Designing a minibinder against an AsnC/Lrp ligand-binding domain

The starting design is an 85-residue minibinder that lays one strand along a strand of its target and rests a helix on the surface alongside. The target is a Paracoccaceae protein containing the ligand-binding domain of AsnC/Lrp transcription regulators. All structures and binding effects here are a model's predictions, not measurements.

Target: MRCVFVQFRCQPGKTYNVANDIYDREVVSELYSTSGEYDLIAKIYIPEDADVGHWLTEKLFDIPGISRTLTTMTFRAF

Starting binder: EKEAYTIIIDGENTEEVEVDEKEVWKAAQKLAEKLLGIKLDPVSLDDDGIAMQIEIDENGNLVVQFFDLGDDGFFVINIIFEKKR

On the binder's fourth strand, Met52, Ile54 and Ile56 form backbone hydrogen bonds with the target's Met73, Thr71 and Thr69. From the binder's first helix, Trp25 lies against the target's Val52, Gly53, Leu56 and Thr71. Salt bridges join binder Lys26 to target Asp51, binder Asp46 to target Arg76, and binder Glu55 and Glu58 to target Arg68.

The first design carries V43A, and predicted affinity is essentially unchanged. Neither side chain at this binder loop position makes steady contact with the target. The binder's nearby Asp46 loses its contacts with target Phe75 and Arg76, apparently at little cost. The starting design stays.

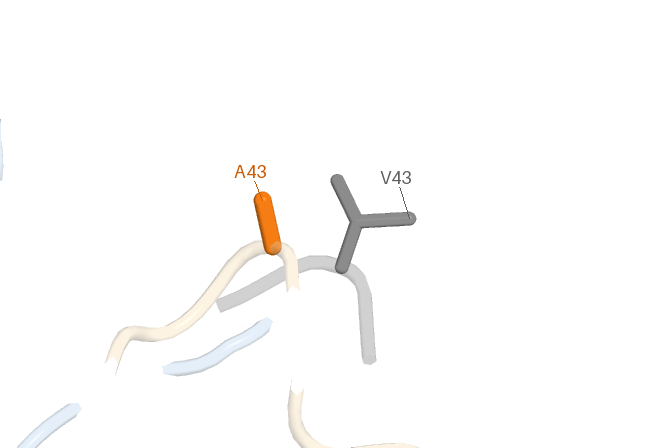
V43A, with no target residue near enough to draw; in the close-ups, old side chains are gray, new ones orange and target residues blue. These views use one predicted model apiece and draw its polar contacts as dashes; the text goes by what most predictions agree on, which may be fewer bonds.

With I54V, the modelled interaction gets stronger. Valine keeps the fourth strand's backbone hydrogen bond to target Thr71, and the contacts offer no explanation for the gain. Both residues are β-branched and suit a strand, so the smaller one may simply fit more comfortably. This becomes the best design so far.

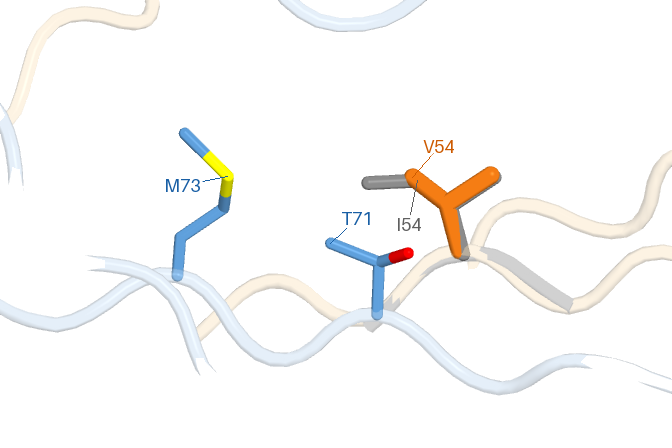
I54V beside target Thr71 and Met73.

The design with E58T is predicted to bind worse. Threonine in this binder loop keeps the backbone hydrogen bond and packing with target Ser67, but loses glutamate's packing and salt bridge with target Arg68. A short, neutral side chain is probably a poor partner for that arginine, and Glu58 stays.

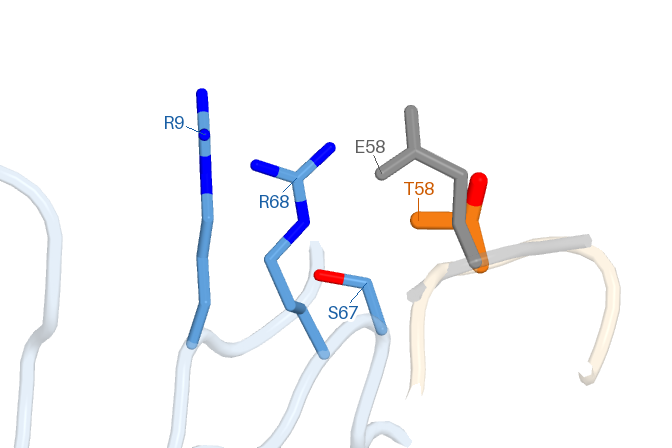
E58T with target Arg9, Ser67 and Arg68.

Predicted affinity decreases sharply with W25A, and the model can no longer place the binder reliably. Tryptophan covered the target's Val52, Gly53, Leu56 and Thr71. Glycine has no side chain, which leaves room for a broad ring to lie close to the target's helix. Alanine presumably leaves that space empty, and the change is dropped.

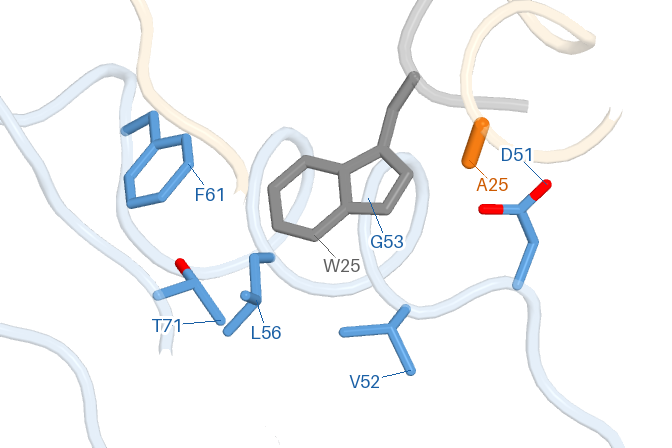
W25A with target Asp51, Val52, Gly53, Leu56, Phe61 and Thr71.

D41W, in the binder's third strand, weakens the modelled interaction. Aspartate only grazed target Arg2, whereas tryptophan presses against Arg2, Val52, Met73 and Phe75. However, binder Pro42 loses contact with target Arg2, and binder Asp46 with target Phe75. The ring may gain its contacts by displacing its neighbors, so more contact need not mean a better design. It is not kept.

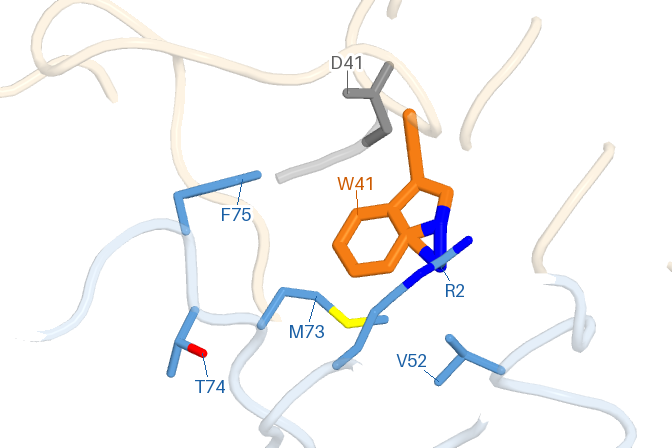
D41W among target Arg2, Val52, Met73, Thr74 and Phe75.

Next comes D57N, and predicted affinity decreases. Both side chains at this fourth-strand position merely brush target Ser67 and Arg68, so the contacts do not account for the loss. Removing a negative charge near an arginine could contribute. Asp57 is retained.

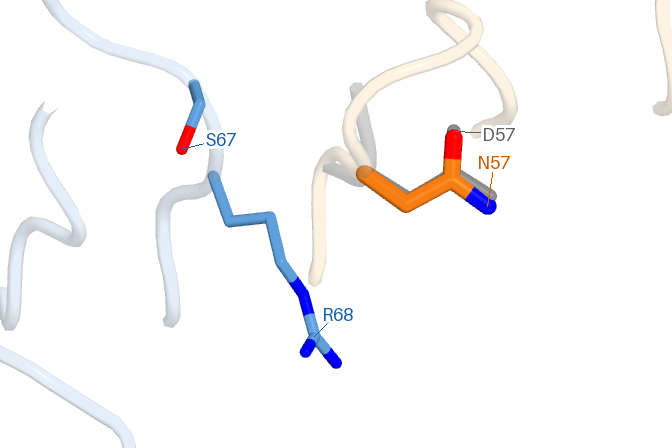
D57N near target Ser67 and Arg68.

A design combining L45R, M52Q and E55K is predicted to bind far worse, with no dependable bound structure. Previously, binder Leu45 lay against target Phe75, binder Met52 against target Met73, and binder Glu55 formed a salt bridge with target Arg68. The changes put polar groups at greasy contacts and a positive charge beside an arginine. Any could be responsible, and none is kept.

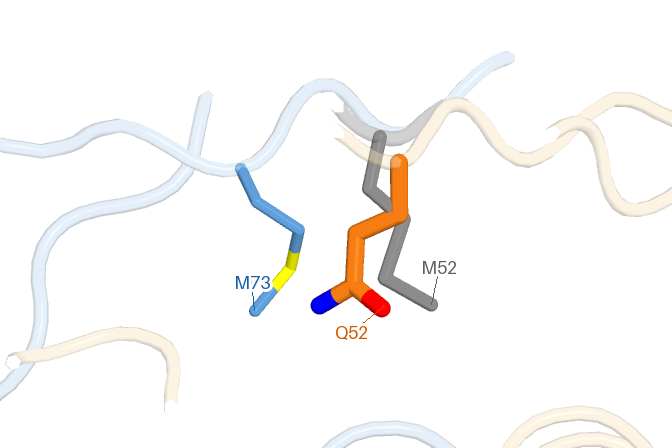
M52Q beside target Met73, with the variant laid onto the earlier design's pose.

With D41E, the modelled interaction gets much stronger. Where aspartate hardly reached target Arg2, glutamate forms a salt bridge and a backbone hydrogen bond with target Arg76 and rests against Phe78. Binder Lys39 gains a backbone hydrogen bond to target Phe78, while binder Gln29 and Leu40 replace Leu45 and Asp46 against target Phe75. The extra methylene seems to let the acid reach the arginine and the whole third strand settle along the target's C-terminal end. The best design so far now carries I54V and D41E.

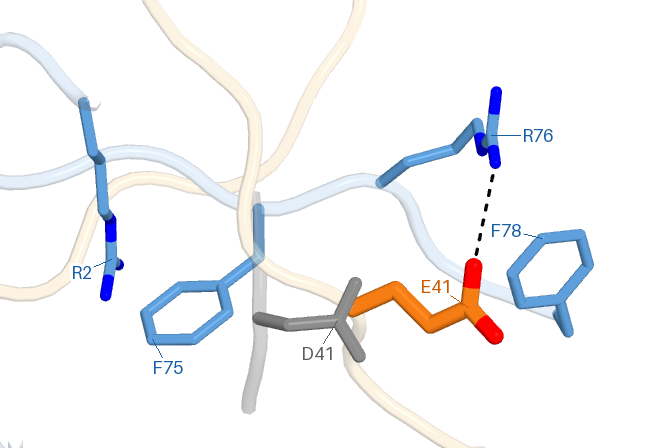
D41E with target Arg2, Phe75, Arg76 and Phe78.

Together, K22A, I50V and I56E lower predicted affinity. On the binder's helix, Ala22 loses most of lysine's contact with target His54 and Thr57. On its fourth strand, Val50 and Glu56 keep their backbone hydrogen bonds but no longer touch target Ala77 and Phe61, respectively. Binder Glu58 also gives up its salt bridge with target Arg68 while gaining a hydrogen bond to Gln11. Lost packing is a plausible cause, though no one change can be blamed, and all are discarded.

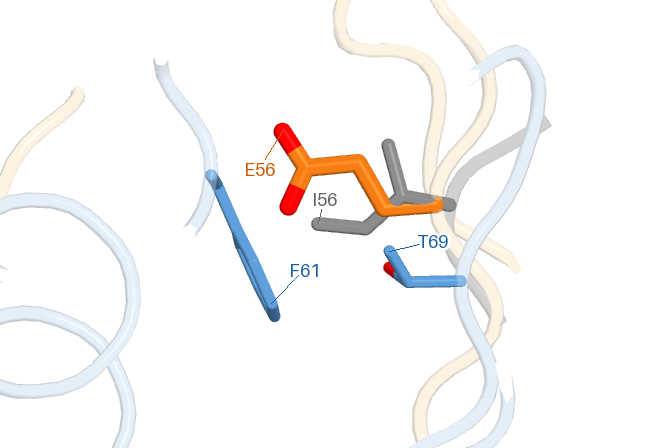
I56E beside target Phe61 and Thr69.

The design with K22Y, I56Y and D57Y is predicted to bind worse. Binder Tyr22 still meets target His54 and Thr57, Tyr56 still meets target Phe61, and Tyr57 now leans on target Arg68. Yet binder Glu58 again trades its Arg68 salt bridge for a hydrogen bond to target Gln11, and binder Leu45 loses a hydrogen bond to target Thr74. The rings may crowd the edge of the interface, but their separate effects are unknown. The set is rejected.

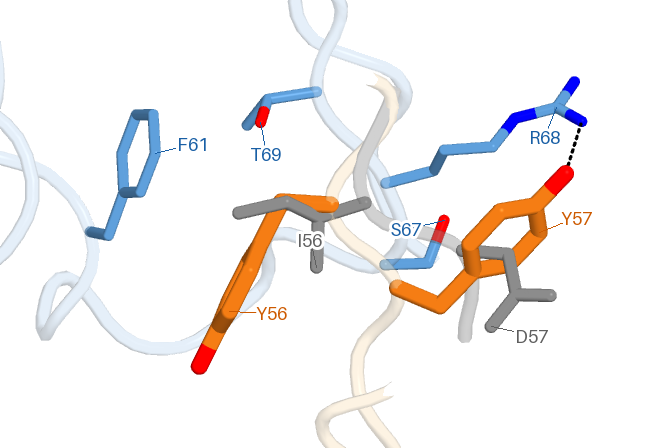
I56Y and D57Y with target Phe61, Ser67, Arg68 and Thr69.

V43A returns, now alongside Glu41, and predicted affinity holds about steady. This time the binder loop lies on the target, and either residue hydrogen-bonds to target Thr74 through its backbone. Valine touches target Thr74 and Phe75, while alanine touches Phe75 and Arg76. The backbone appears to matter more here than the side chain. The best design so far keeps Val43.

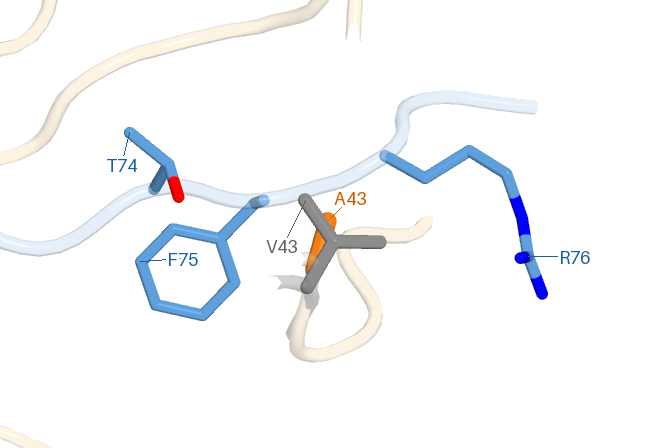
V43A with target Thr74, Phe75 and Arg76.

On its own, I56Y makes the modelled interaction weaker. Like isoleucine, tyrosine contacts target Phe61 and forms a backbone hydrogen bond with Thr69. But binder Trp25 loses touch with target Phe61, and binder Glu58 loses its backbone hydrogen bond to target Ser67, despite added packing on Arg68. The larger ring probably disturbs its neighbors, and Ile56 stays.

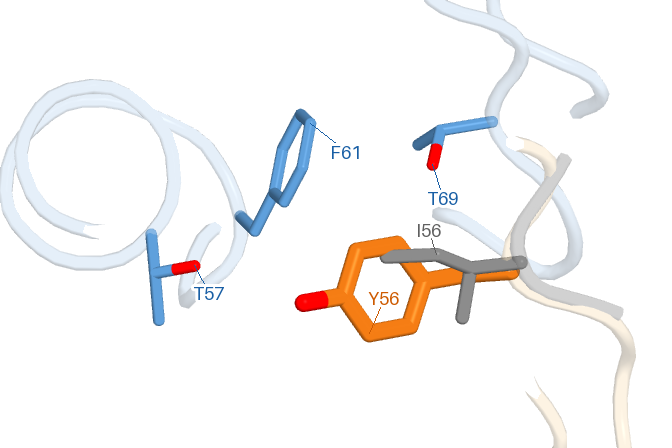
I56Y beside target Thr57, Phe61 and Thr69.

W25Y is predicted to bind about as well as the best design so far. Tyrosine keeps tryptophan's contacts with target Val52, Gly53, Thr71 and Met73, though it falls short of Leu56 and Phe61. Set against the alanine result, this suggests that a flat ring over the middle of the patch is enough. With no clear gain, the change is not adopted.

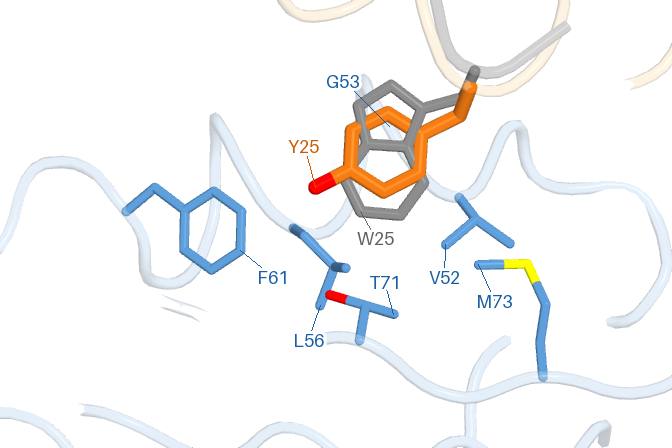
W25Y with target Val52, Gly53, Leu56, Phe61, Thr71 and Met73.

With M52D, predicted affinity decreases steeply and the binder's placement becomes uncertain. Methionine on the fourth strand paired its backbone with target Met73 and laid its side chain against Met73 and Phe75. Aspartate would bury a charge on this greasy surface and is also a poor strand former. Together with the failed set containing M52Q, this points to a need for a hydrophobic residue, and Met52 remains.

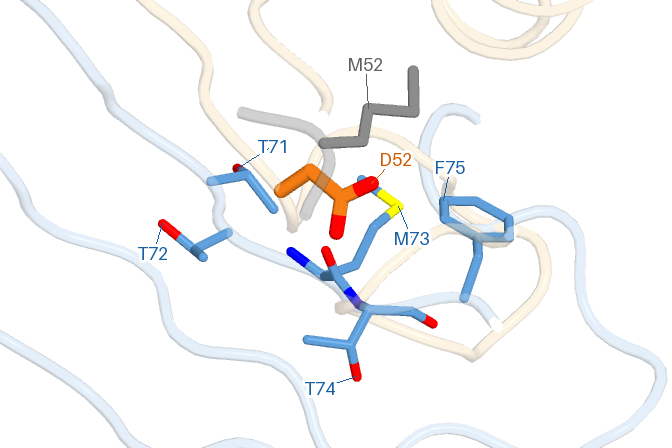
M52D with target Thr71 through Phe75, the variant laid onto the earlier design's pose.

The modelled interaction gets much weaker with L40M. Leucine on the third strand sat against target Phe75 and Ala77, but methionine finds no steady contact. Farther away, binder Trp25 loses target Met73, and binder Glu55 loses a hydrogen bond to target Tyr38. Being hydrophobic is apparently insufficient here, and leucine's branched shape may matter. Leu40 is kept.

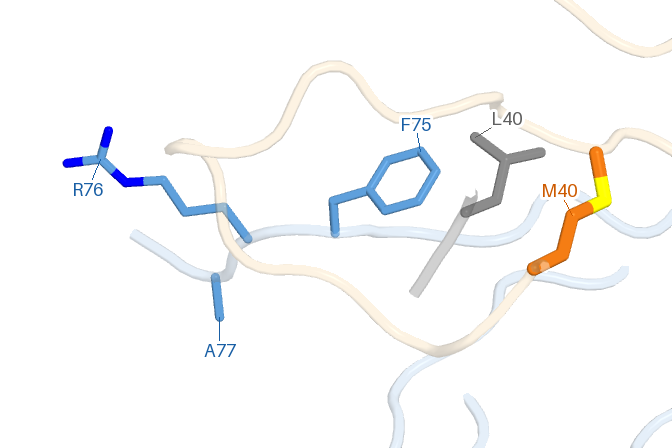
L40M with target Phe75, Arg76 and Ala77.

Q29R, E41Q and D57N together are predicted to bind far worse, and no trustworthy complex emerges. Binder Gln29 had rested on target Phe75, Glu41 had formed a salt bridge with target Arg76, and Asp57 had lain near target Arg68. Each change makes the binder more positive against a surface bearing arginines. D57N was unfavorable alone in an earlier design, but the shares of this loss cannot be assigned. All are dropped.

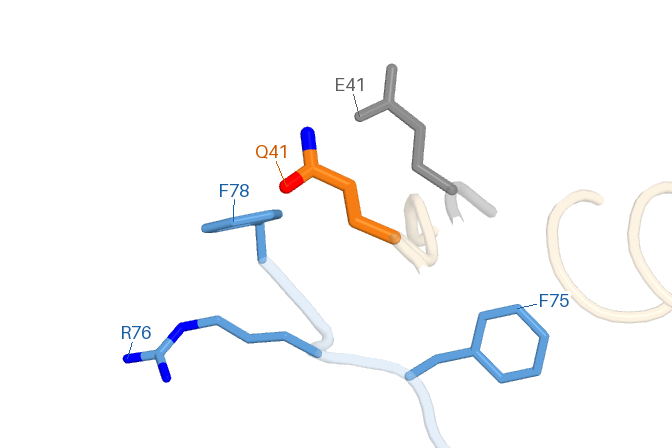
E41Q with target Phe75, Arg76 and Phe78.

L69Y, in a binder loop, brings a large decrease in predicted affinity. Leucine scarcely touched target Thr74, whereas tyrosine packs against it, and binder Asp47 gains a salt bridge with target Arg76. Meanwhile, binder Leu45 loses its hydrogen bond to target Thr74, and Trp25 loses target Phe61. The bulky ring may shift the binder, although these contacts hardly explain so large a loss. Leu69 stays.

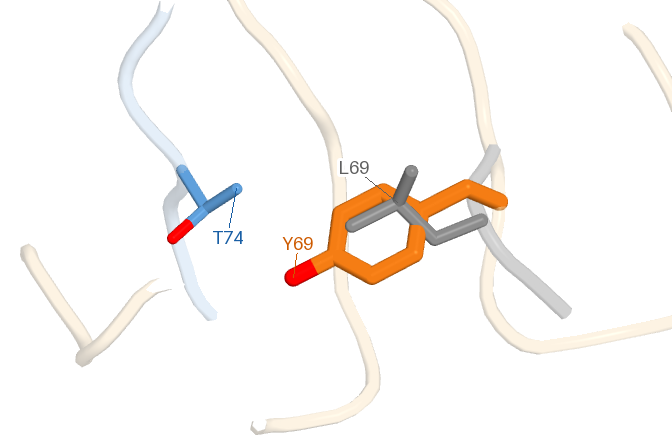
L69Y beside target Thr74.

With W25Y, D48A and G49D, predicted affinity increases. Binder Tyr25 covers target Gly53, Thr71 and Met73, a smaller patch than tryptophan did. Ala48 touches target Thr74, where aspartate had no steady contact. Asp49, replacing a glycine that only skimmed target Phe75, forms a backbone hydrogen bond with it, lies against Arg76 and hydrogen-bonds to the backbone of Ala77. Binder Asp47 also gains a hydrogen bond to target Arg76, while those from binder Leu45 to target Thr74 and binder Glu58 to target Ser67 disappear. Since W25Y alone was neutral, the gain probably involves positions 48 and 49, whose effects cannot be separated. All three changes are kept.

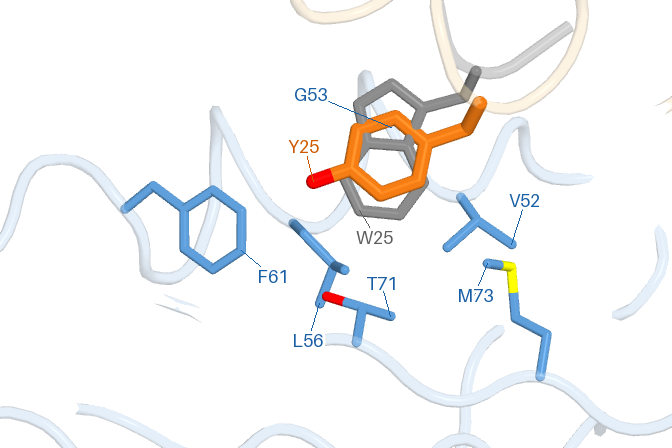
W25Y with target Val52, Gly53, Leu56, Phe61, Thr71 and Met73.

This is the best design overall. It carries W25Y, D41E, D48A, G49D and I54V, has a confidently modelled interface, and is predicted to bind far better than the start.

Final binder: EKEAYTIIIDGENTEEVEVDEKEVYKAAQKLAEKLLGIKLEPVSLDDADIAMQVEIDENGNLVVQFFDLGDDGFFVINIIFEKKR

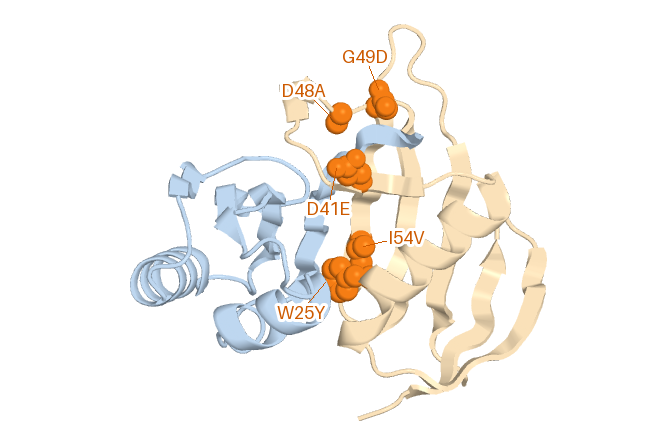
The final complex, with the target pale blue, the binder pale orange and side chains that differ from the start shown as orange spheres.

The predictions favor a binder that follows the target's strand from Thr69 to Phe78, pairing backbones through binder positions 49 to 56 and 39 to 43. Around those hydrogen bonds, they favor well-fitted hydrophobic side chains: an aromatic ring at binder position 25 over target Gly53, leucine at 40 and methionine at 52 against target Phe75, valine at 54, and isoleucine at 56 against target Phe61.

They also favor acidic binder residues near the target's arginines, with Glu55, Asp57 and Glu58 around Arg68. Near Arg76, Glu41 brings the largest predicted gain, although the final model retains its backbone pairing without its salt bridge, and Ala48 and Asp49 are favored as part of a set. Binder position 43 tolerates valine or alanine. The changes to avoid are stripping the ring from 25, burying a charge at 52, swapping Leu40 for methionine, removing the acids at 57 or 58, and placing bulky aromatics at 41, 56 or 69, even where they add contacts.